A binder for this site has to pay for displacing water from a mixed surface, where long charged and polar side chains lie among aromatic rings and prolines, spread over helices, strands and loops. The target is a DUF4124 domain-containing protein from Gammaproteobacteria, possibly a single domain of it, and the binder is a 64-residue minibinder. All structures and effects on binding described here are predictions rather than measurements, and they may be mistaken.

Target sequence: MRSATTACLLLATLIGAGAVASETTVYMWVDENGVPQYTDRPPDDADVHPTRIQSRRTDPEAVQARVQQDRDLRQARAERRQQDEEAAAEEAARRNETLQQRQVNCEQARKKLETYENSRRLYRPLPNGEREYLTDEELDQARAQARAQVREWCD

Starting binder: QVFLPELNPDSTEEDIDQMFQMMLFDVFQEAKKNGLGLFDDETEQAIMEALREFFEEVERALEQ

The two are predicted to dock like this:
Amino acid sequence: MRSATTACLLLATLIGAGAVASETTVYMWVDENGVPQYTDRPPDDADVHPTRIQSRRTDPEAVQARVQQDRDLRQARAERRQQDEEAAAEEAARRNETLQQRQVNCEQARKKLETYENSRRLYRPLPNGEREYLTDEELDQARAQARAQVREWCD
Amino acid sequence: QVFLPELNPDSTEEDIDQMFQMMLFDVFQEAKKNGLGLFDDETEQAIMEALREFFEEVERALEQ
């Protein structure tokens, strides 16, 4: 009774948990070629173009709009990275679950074959509690199918 | 489809757990062959009925 209950619970928990991707902080900056660069520390030699030296007095409203735009862009990129990381984690979890399921199926197929080959008789349980025992021919066929299952999952 | 070995009075709890796991394996393979990602109601009911019969047969074998 306790062992049968444990087996049911084990089956329900075969769904593996996905691995959580590590968090990485990346700084973005623009180099002298106009190409965005990503690093964990911005370089001190970020390009300061002479065209920005025109000495115009900064419009406070334009500065505030630029700051807000930059904040919005960083937020959008962070949300995109989070979505990409979640999608990658989901794919990795599905792949890992498939590999784990195949290994479990291989082990179970081998145990089933051992049981079928070592048992004197096999039977099919009927809904009314009666048993329908396999004939010798049916037993040979069941054993052959069990061998095929081992090849399917273990090879 | 699902075949069970005849148990002896010498069977242990471990042997019974193995029979249970073997039966669940057969049920899942049958569902996969029929293209079910999840069981429909008829298949689930048949599985639960087979499990109930399996536990009853195990208990009878252990009581002898």

The starting binder cannot be placed on the target with confidence. Each step mutates the parent, meaning the best design so far, and is compared with it. Residues numbered up to 64 belong to the binder, and all those cited with higher numbers belong to the target.

The first step, L7P/K32R, changes a loop leucine and a lysine in helix 1, neither of which has reliable contacts to start from. Computed binding goes up, and the variant becomes the parent. P7 rests against target R131, while R32 forms a salt bridge with E152 and packs on W153. Arginine's flat, charged tip suits an acid beside an aromatic ring, and proline may stiffen the loop, but their contributions cannot be separated.

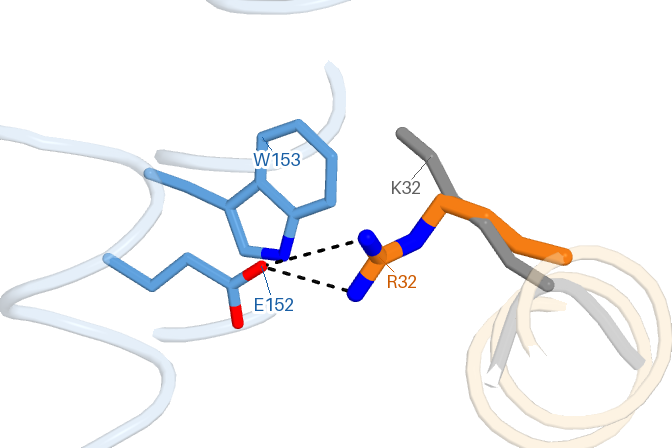
K32R beside target E152 and W153, with the old side chain in gray, the new one in orange and target residues in blue. The close-ups each come from a single predicted structure, whose polar contacts are dashed; the text follows the consensus of the predictions, so the two can differ.

Step 2 combines V2I/F3L/V27I/L36K. In the N-terminal loop, V2 grazes target Y123, R124 and P125, and F3 packs on Y116, L122, R124, L134 and A142. V27 and L36 make no lasting target contact. Computed binding rises, so all four mutations are carried forward. L3 keeps Y116, R124 and L134, and the other positions behave as before. Leucine evidently serves on this largely nonpolar patch, although the contacts do not explain the gain.

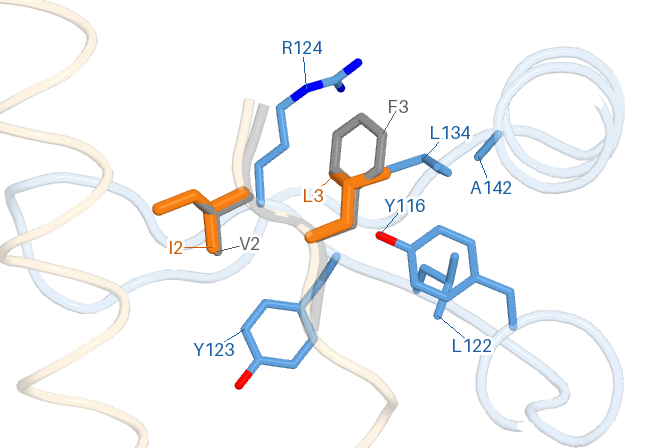
F3L and V2I with target Y116, L122, Y123, R124, L134 and A142.

In step 3, L4F/Q18I, the original L4 makes a backbone-to-backbone hydrogen bond with target Y123 and packs on Y123 and P125, while Q18 in helix 1 hydrogen-bonds to T115. Computed binding falls sharply, and the parent stays. F4 preserves the leucine's contacts, but I18 only brushes K111 and T115, and binder E49 leaves P125, L126 and P127. New polar links from Q21 to K111 and from E57 to R131 do not compensate. The lost hydrogen bond and packing are both plausible causes.

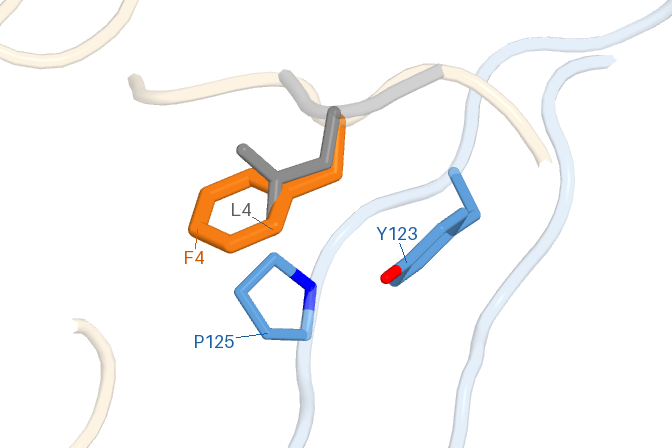
L4F with target Y123 and P125.

Step 4, L4F/Q21G, pairs the same loop mutation with one at a helix 1 glutamine that scarcely reaches target Q108. The result is a large drop in computed binding, and the pair is discarded. F4 holds Y123 and P125, and G21 remains marginal. E49 again loses its packing, while A50 gains P125 and E57 pairs with R131. Glycine may destabilize the helix, though this step does not isolate it.

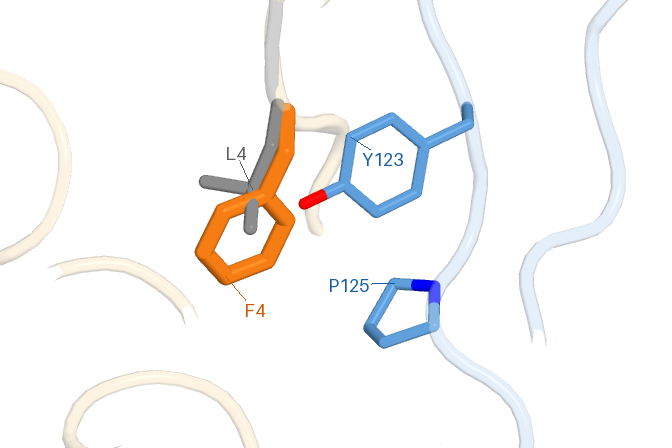
L4F against target Y123 and P125.

Step 5 introduces L4A/E6N/F25W/E49Q. L4 lies on target Y123 and P125. E6 binds R121 through both a backbone hydrogen bond and a salt bridge, and touches Y133. F25 in helix 1 packs on N105, Q108, A109, K112 and Q149, and E49 in helix 2 covers P125 to P127. Computed binding goes down, leaving the parent in place. The pose shifts: A4 loses P125, N6 abandons R121 for R131 and Y133, W25 trades K112 for W153, and Q49 disengages. The R32 salt bridge also breaks, so the cost is probably spread across the interface.

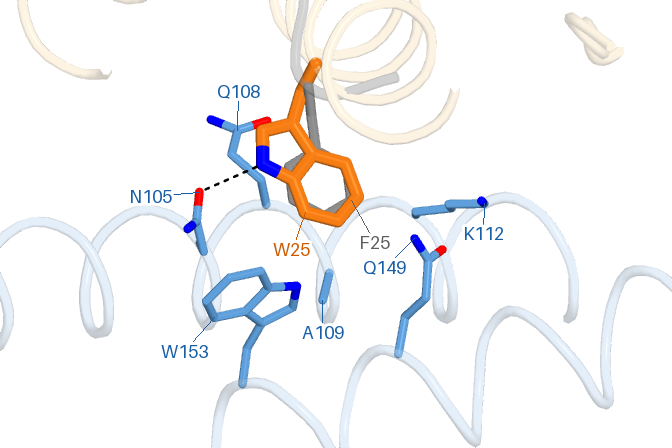
F25W among target N105, Q108, A109, K112, Q149 and W153.

F25Y, in step 6, adds only a hydroxyl to the ring lying between target N105, Q108, A109, K112 and Q149. Computed binding is essentially unchanged, and F25 is retained. Y25 keeps this packing, extends it to W153 and hydrogen-bonds to Q149 and W153. The new bonds may merely repay the cost of taking the hydroxyl out of water.

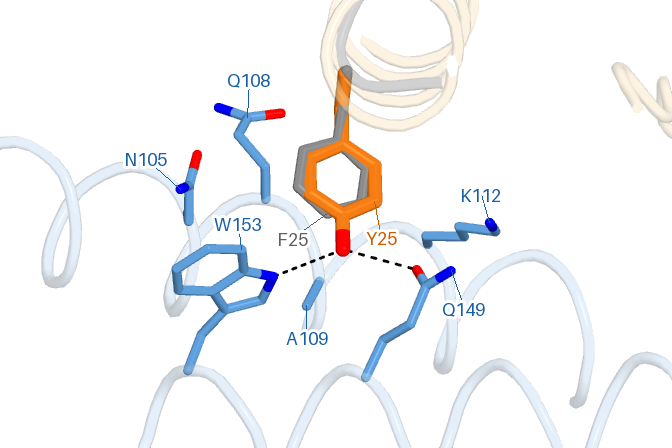
F25Y among target N105, Q108, A109, K112, Q149 and W153.

Step 7 is L4F/L38G, which alters the leucine on target Y123 and P125 and a loop leucine with no persistent target contact. Computed binding declines, and neither mutation is kept. F4 holds its partners and E57 pairs with R131, but the binder moves, with P7 leaving R131 and F25 leaving A109 and K112. G38 still touches nothing on the target, so any effect it has may come from loosening the binder's own fold.

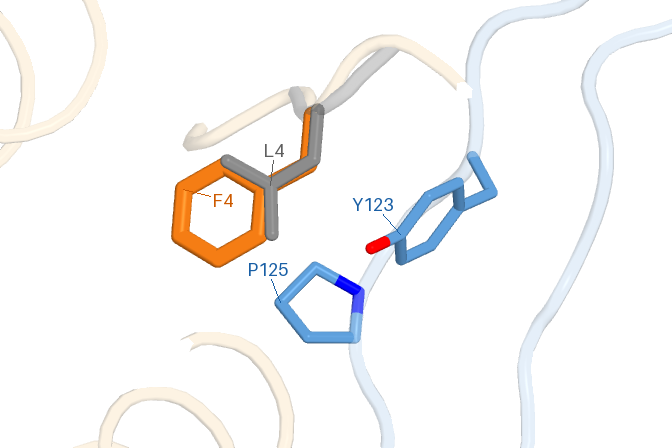
L4F beside target Y123 and P125.

Step 8, I2F/L4R/E6Y/Q29S, replaces the lightly engaged I2, the L4 and E6 residues that bind target Y123 and R121, and Q29, which packs on W153 from helix 1. Computed binding drops steeply, and the variant is set aside. No reliable pose remains from which to read contacts. Removing an acid and adding a base beside an arginine-rich strand could be unfavorable, but no single mutation can be blamed.

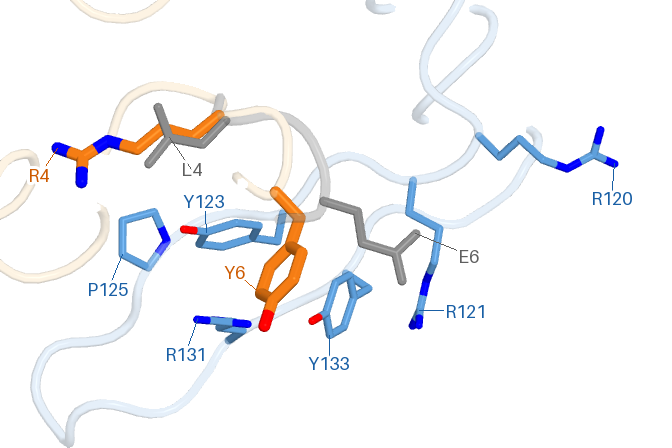
E6Y and L4R near target R120, R121, Y123, P125, R131 and Y133.

In step 9, E53F removes a helix 2 glutamate that hydrogen-bonds to target Y123, packs on Y123 and P125, and forms a salt bridge with R131. Computed binding holds about level, so the parent stands. F53 packs on P125 and L126, which E49 no longer touches. Nonpolar contact appears to roughly offset the lost polar interactions.

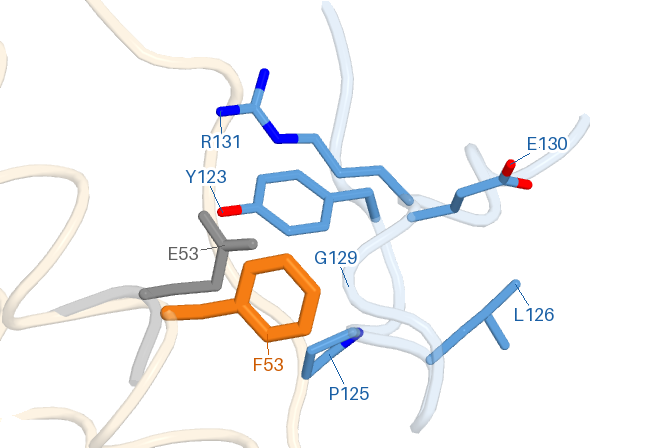
E53F with target Y123, P125, L126, G129, E130 and R131.

Step 10, Q29N, shortens the amide side chain that rests on target W153. There is little change in computed binding, and Q29 stays. N29 barely reaches Q149 and W153, but binder F28 now packs on the tryptophan and Q18 hydrogen-bonds to the K111 backbone. These contacts may make up for the shorter reach.

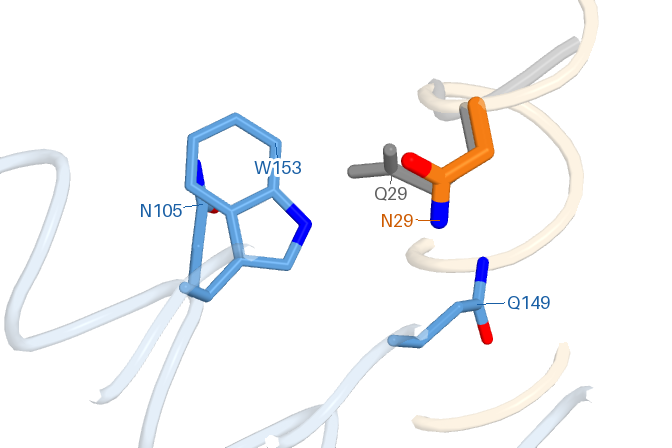
Q29N near target N105, Q149 and W153.

Step 11 tests L4F/M22I. L4 sits on target Y123 and P125, and M22 in helix 1 packs on K112 and T115. Computed binding goes up, and this variant becomes the parent. Both new residues keep the old partners, and E57 gains a salt bridge with R131. That bridge also appears in the earlier L4F variants, so it cannot by itself explain the rise. Unlike those in steps 3 and 4, this variant keeps the E49 packing. The less flexible isoleucine may also help, but neither mutation is tested alone.

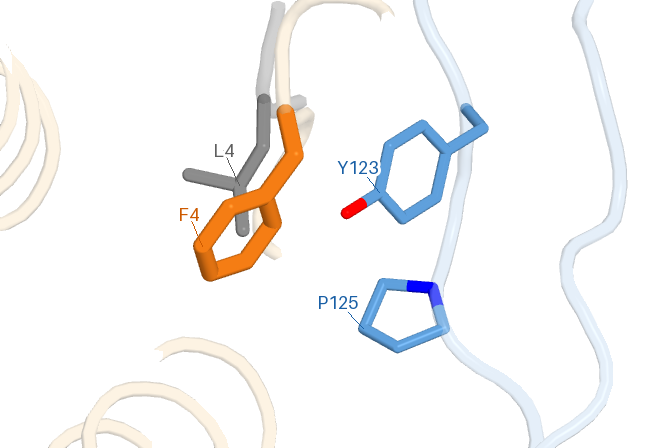
L4F next to target Y123 and P125.

P9K, in step 12, changes a loop proline that has no regular contact with the target. Computed binding goes down, and the proline is kept. K9 makes no contact either, so the interface offers no direct explanation. Proline may help hold the N-terminal loop in shape, or added positive charge may be unwelcome near a basic surface.

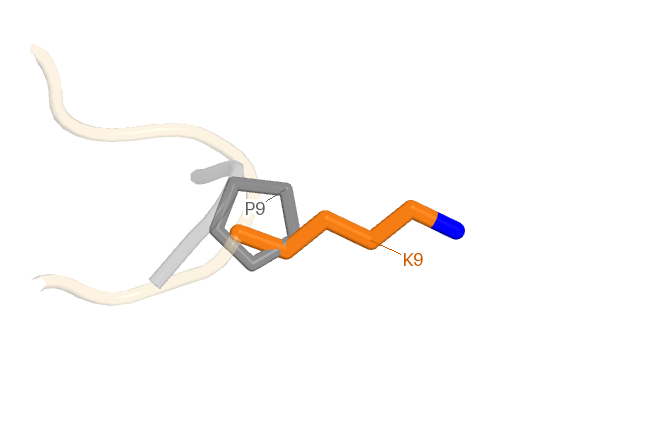
P9K, with no target residue close enough to be drawn.

Step 13 applies Q21G alone, at the helix 1 position that just grazes target Q108. A large fall in computed binding follows, and the parent is unchanged. G21 is equally peripheral, yet the pose shifts. Glycine's poor helix propensity is a likelier cause than any lost contact, and it could also account for step 4.

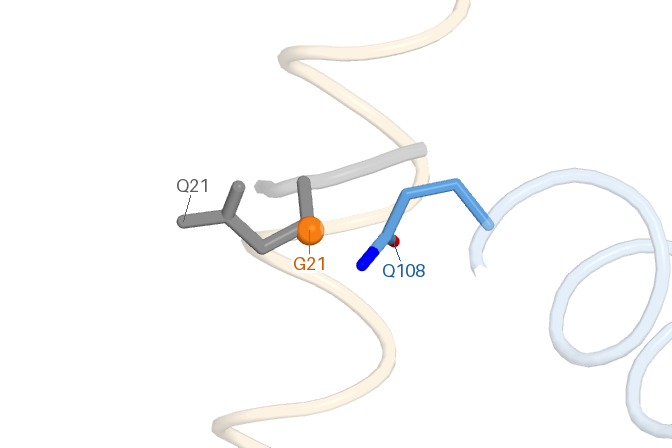
Q21G beside target Q108.

In step 14, Q29H replaces a glutamine that, in the current parent, both packs on and hydrogen-bonds to target W153. Computed binding decreases, so Q29 remains. H29 finds no stable partner, and the binder shifts. F25 loses N105 and A109 and P7 loses R131, while E6 gains R131 and Y133 and Q21 gains K111. Since asparagine is tolerated here, the ring's bulk or geometry may matter more than the loss of glutamine itself.

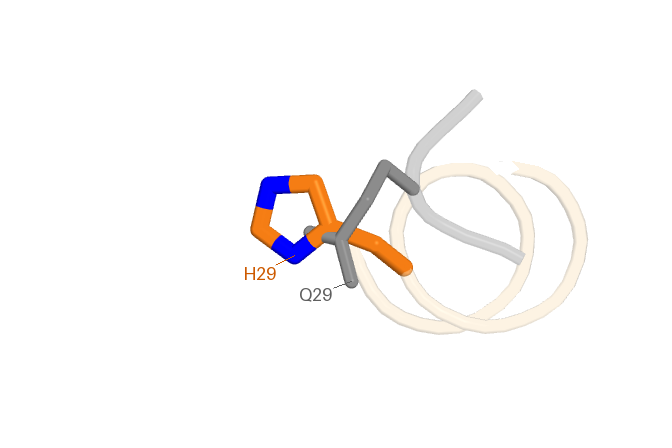
Q29H, with the old binder laid onto the new pose and no target residue near enough to draw.

Step 15, Q18I/Q21G, changes two helix 1 glutamines that now only skim the target, Q18 at K111 and T115 and Q21 at Q108. Computed binding falls a long way, and the pair is dropped. I18 packs on K111, and G21 stays at the margin. Q21G alone already causes a large loss, so this step says little about isoleucine at position 18.

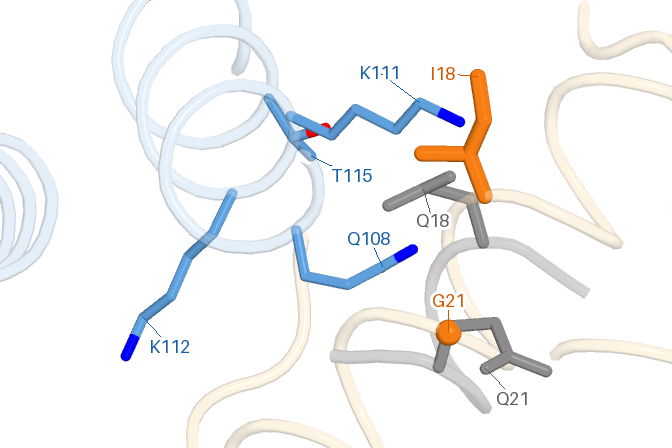
Q18I and Q21G with target Q108, K111, K112 and T115.

Step 16, E57A, truncates a helix 2 glutamate that hydrogen-bonds to target Y123, packs on Y123 and P125, and forms a salt bridge with R131. Computed binding goes up, making this the new parent. A57 has no lasting target contact. Elsewhere, L3 gains a backbone hydrogen bond to Y116 and Q18 packs on T115, while I22 loses K112 and F25 loses N105. E53 serves the same target residues as E57 did, so the second acid may have been redundant or crowded, and alanine also favors a helix.

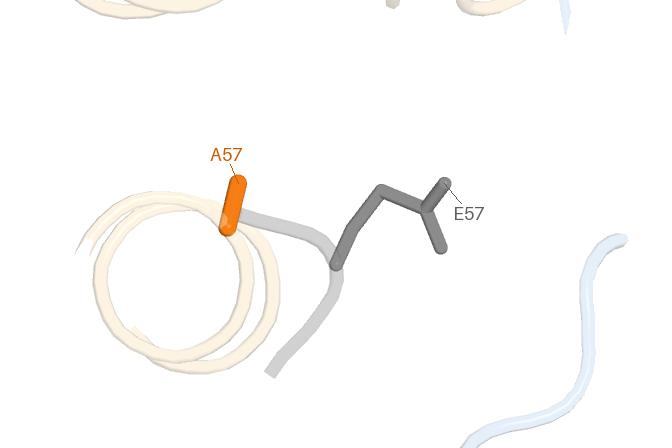
E57A, with the old binder laid onto the new pose and no target residue within drawing range.

Step 17 makes D17E/A50Y. D17 in helix 1 has no steady partner on the target, and A50 in helix 2 lightly touches P125. Computed binding drops heavily, and the parent is retained. Neither new side chain engages the target, and the contacts of L3 with Y116, Q18 with T115 and E49 with P127 are lost. Tyrosine may be too large for this position, although the milder D17E cannot be excluded.

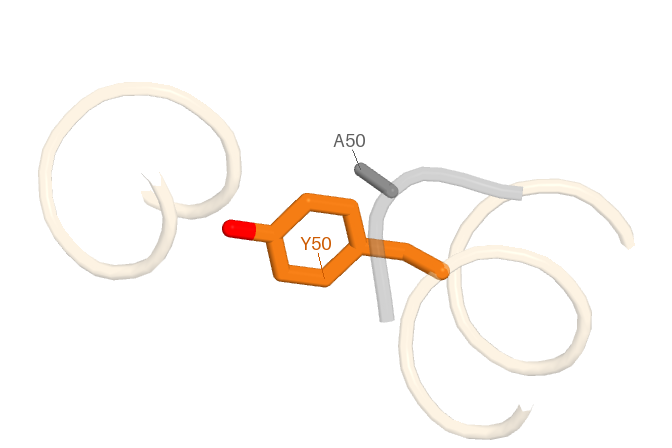
A50Y, with the old binder laid onto the new pose and no nearby target residue to draw.

In step 18, A46L enlarges a helix 2 residue that makes no sustained target contact. Computed binding goes down, and A46 stays. L46 does not engage the target either. The hydrogen bonds from L3 to Y116 and from Q29 to W153 disappear, despite new packing by L3 and P7 and a hydrogen bond from Q18 to T115. The added bulk probably acts indirectly, by disturbing how the binder sits.

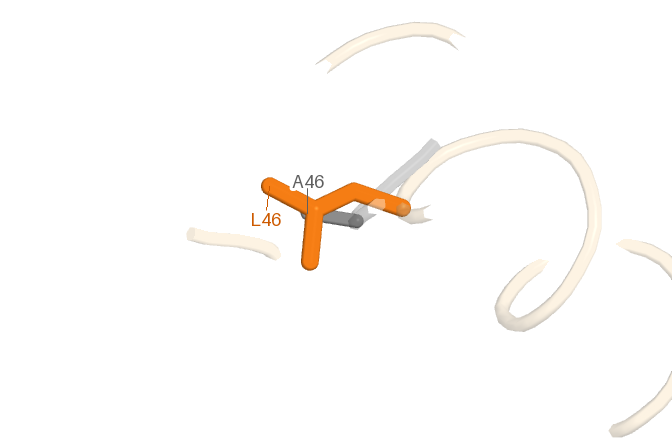
A46L, with no target residue close enough to show.

Step 19 combines Q18T/Q21L/D26W/Q45F. In helix 1, Q18 packs on target T115, Q21 grazes Q108 and D26 forms a salt bridge with K112, while Q45 in helix 2 just reaches P127. Computed binding falls steeply, and the mutations are rejected. The variant has no dependable pose. Replacing the acid that pairs with K112 with a bulky tryptophan is a plausible cause, but the other mutations may contribute.

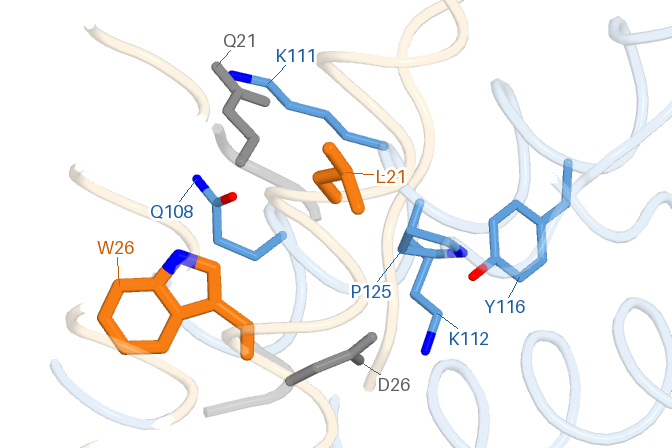
D26W and Q21L laid onto the earlier design's pose, with target Q108, K111, K112, Y116 and P125.

The best design is the parent from step 16, carrying V2I/F3L/L4F/L7P/M22I/V27I/K32R/L36K/E57A. Its computed binding is far above that of the start, and its interface is predicted with confidence.

Final binder: QILFPEPNPDSTEEDIDQMFQIMLFDIFQEARKNGKGLFDDETEQAIMEALREFFEAVERALEQ

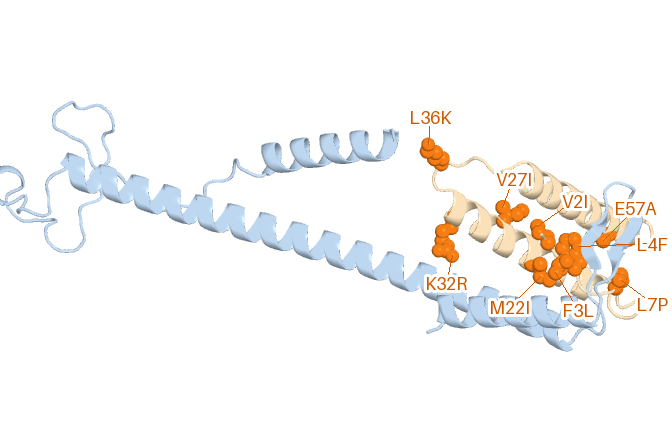
The whole final complex, with the target in pale blue, the binder in pale orange and side chains that differ from the start as orange spheres.

The predictions favor a binder that engages both the target's strands and its helices. The N-terminal loop pairs its backbone with target Y123 and R121 through positions 4 and 6. It carries nonpolar side chains at 3 and 4, against L134 and P125 respectively, and an acid at 6 for R121. Helix 1 offers Q18 and I22 to T115, phenylalanine or tyrosine at 25 to the patch around A109, and an acid at 26 to K112. An amide at 29 and an arginine at 32 meet the W153 and E152 region. On helix 2, E49 covers P125 to P127, and position 53 accepts glutamate or phenylalanine, while alanine is preferred to a second acid at 57. Several of these assignments rest on modelled contacts and grouped mutations rather than isolated tests.

The predictions disfavor glycine at 21, histidine at 29, lysine in place of P9 and added bulk at 46, and probably at 50. Positions that hardly touch the target can still matter, apparently by maintaining the shape that presents the contacting side chains.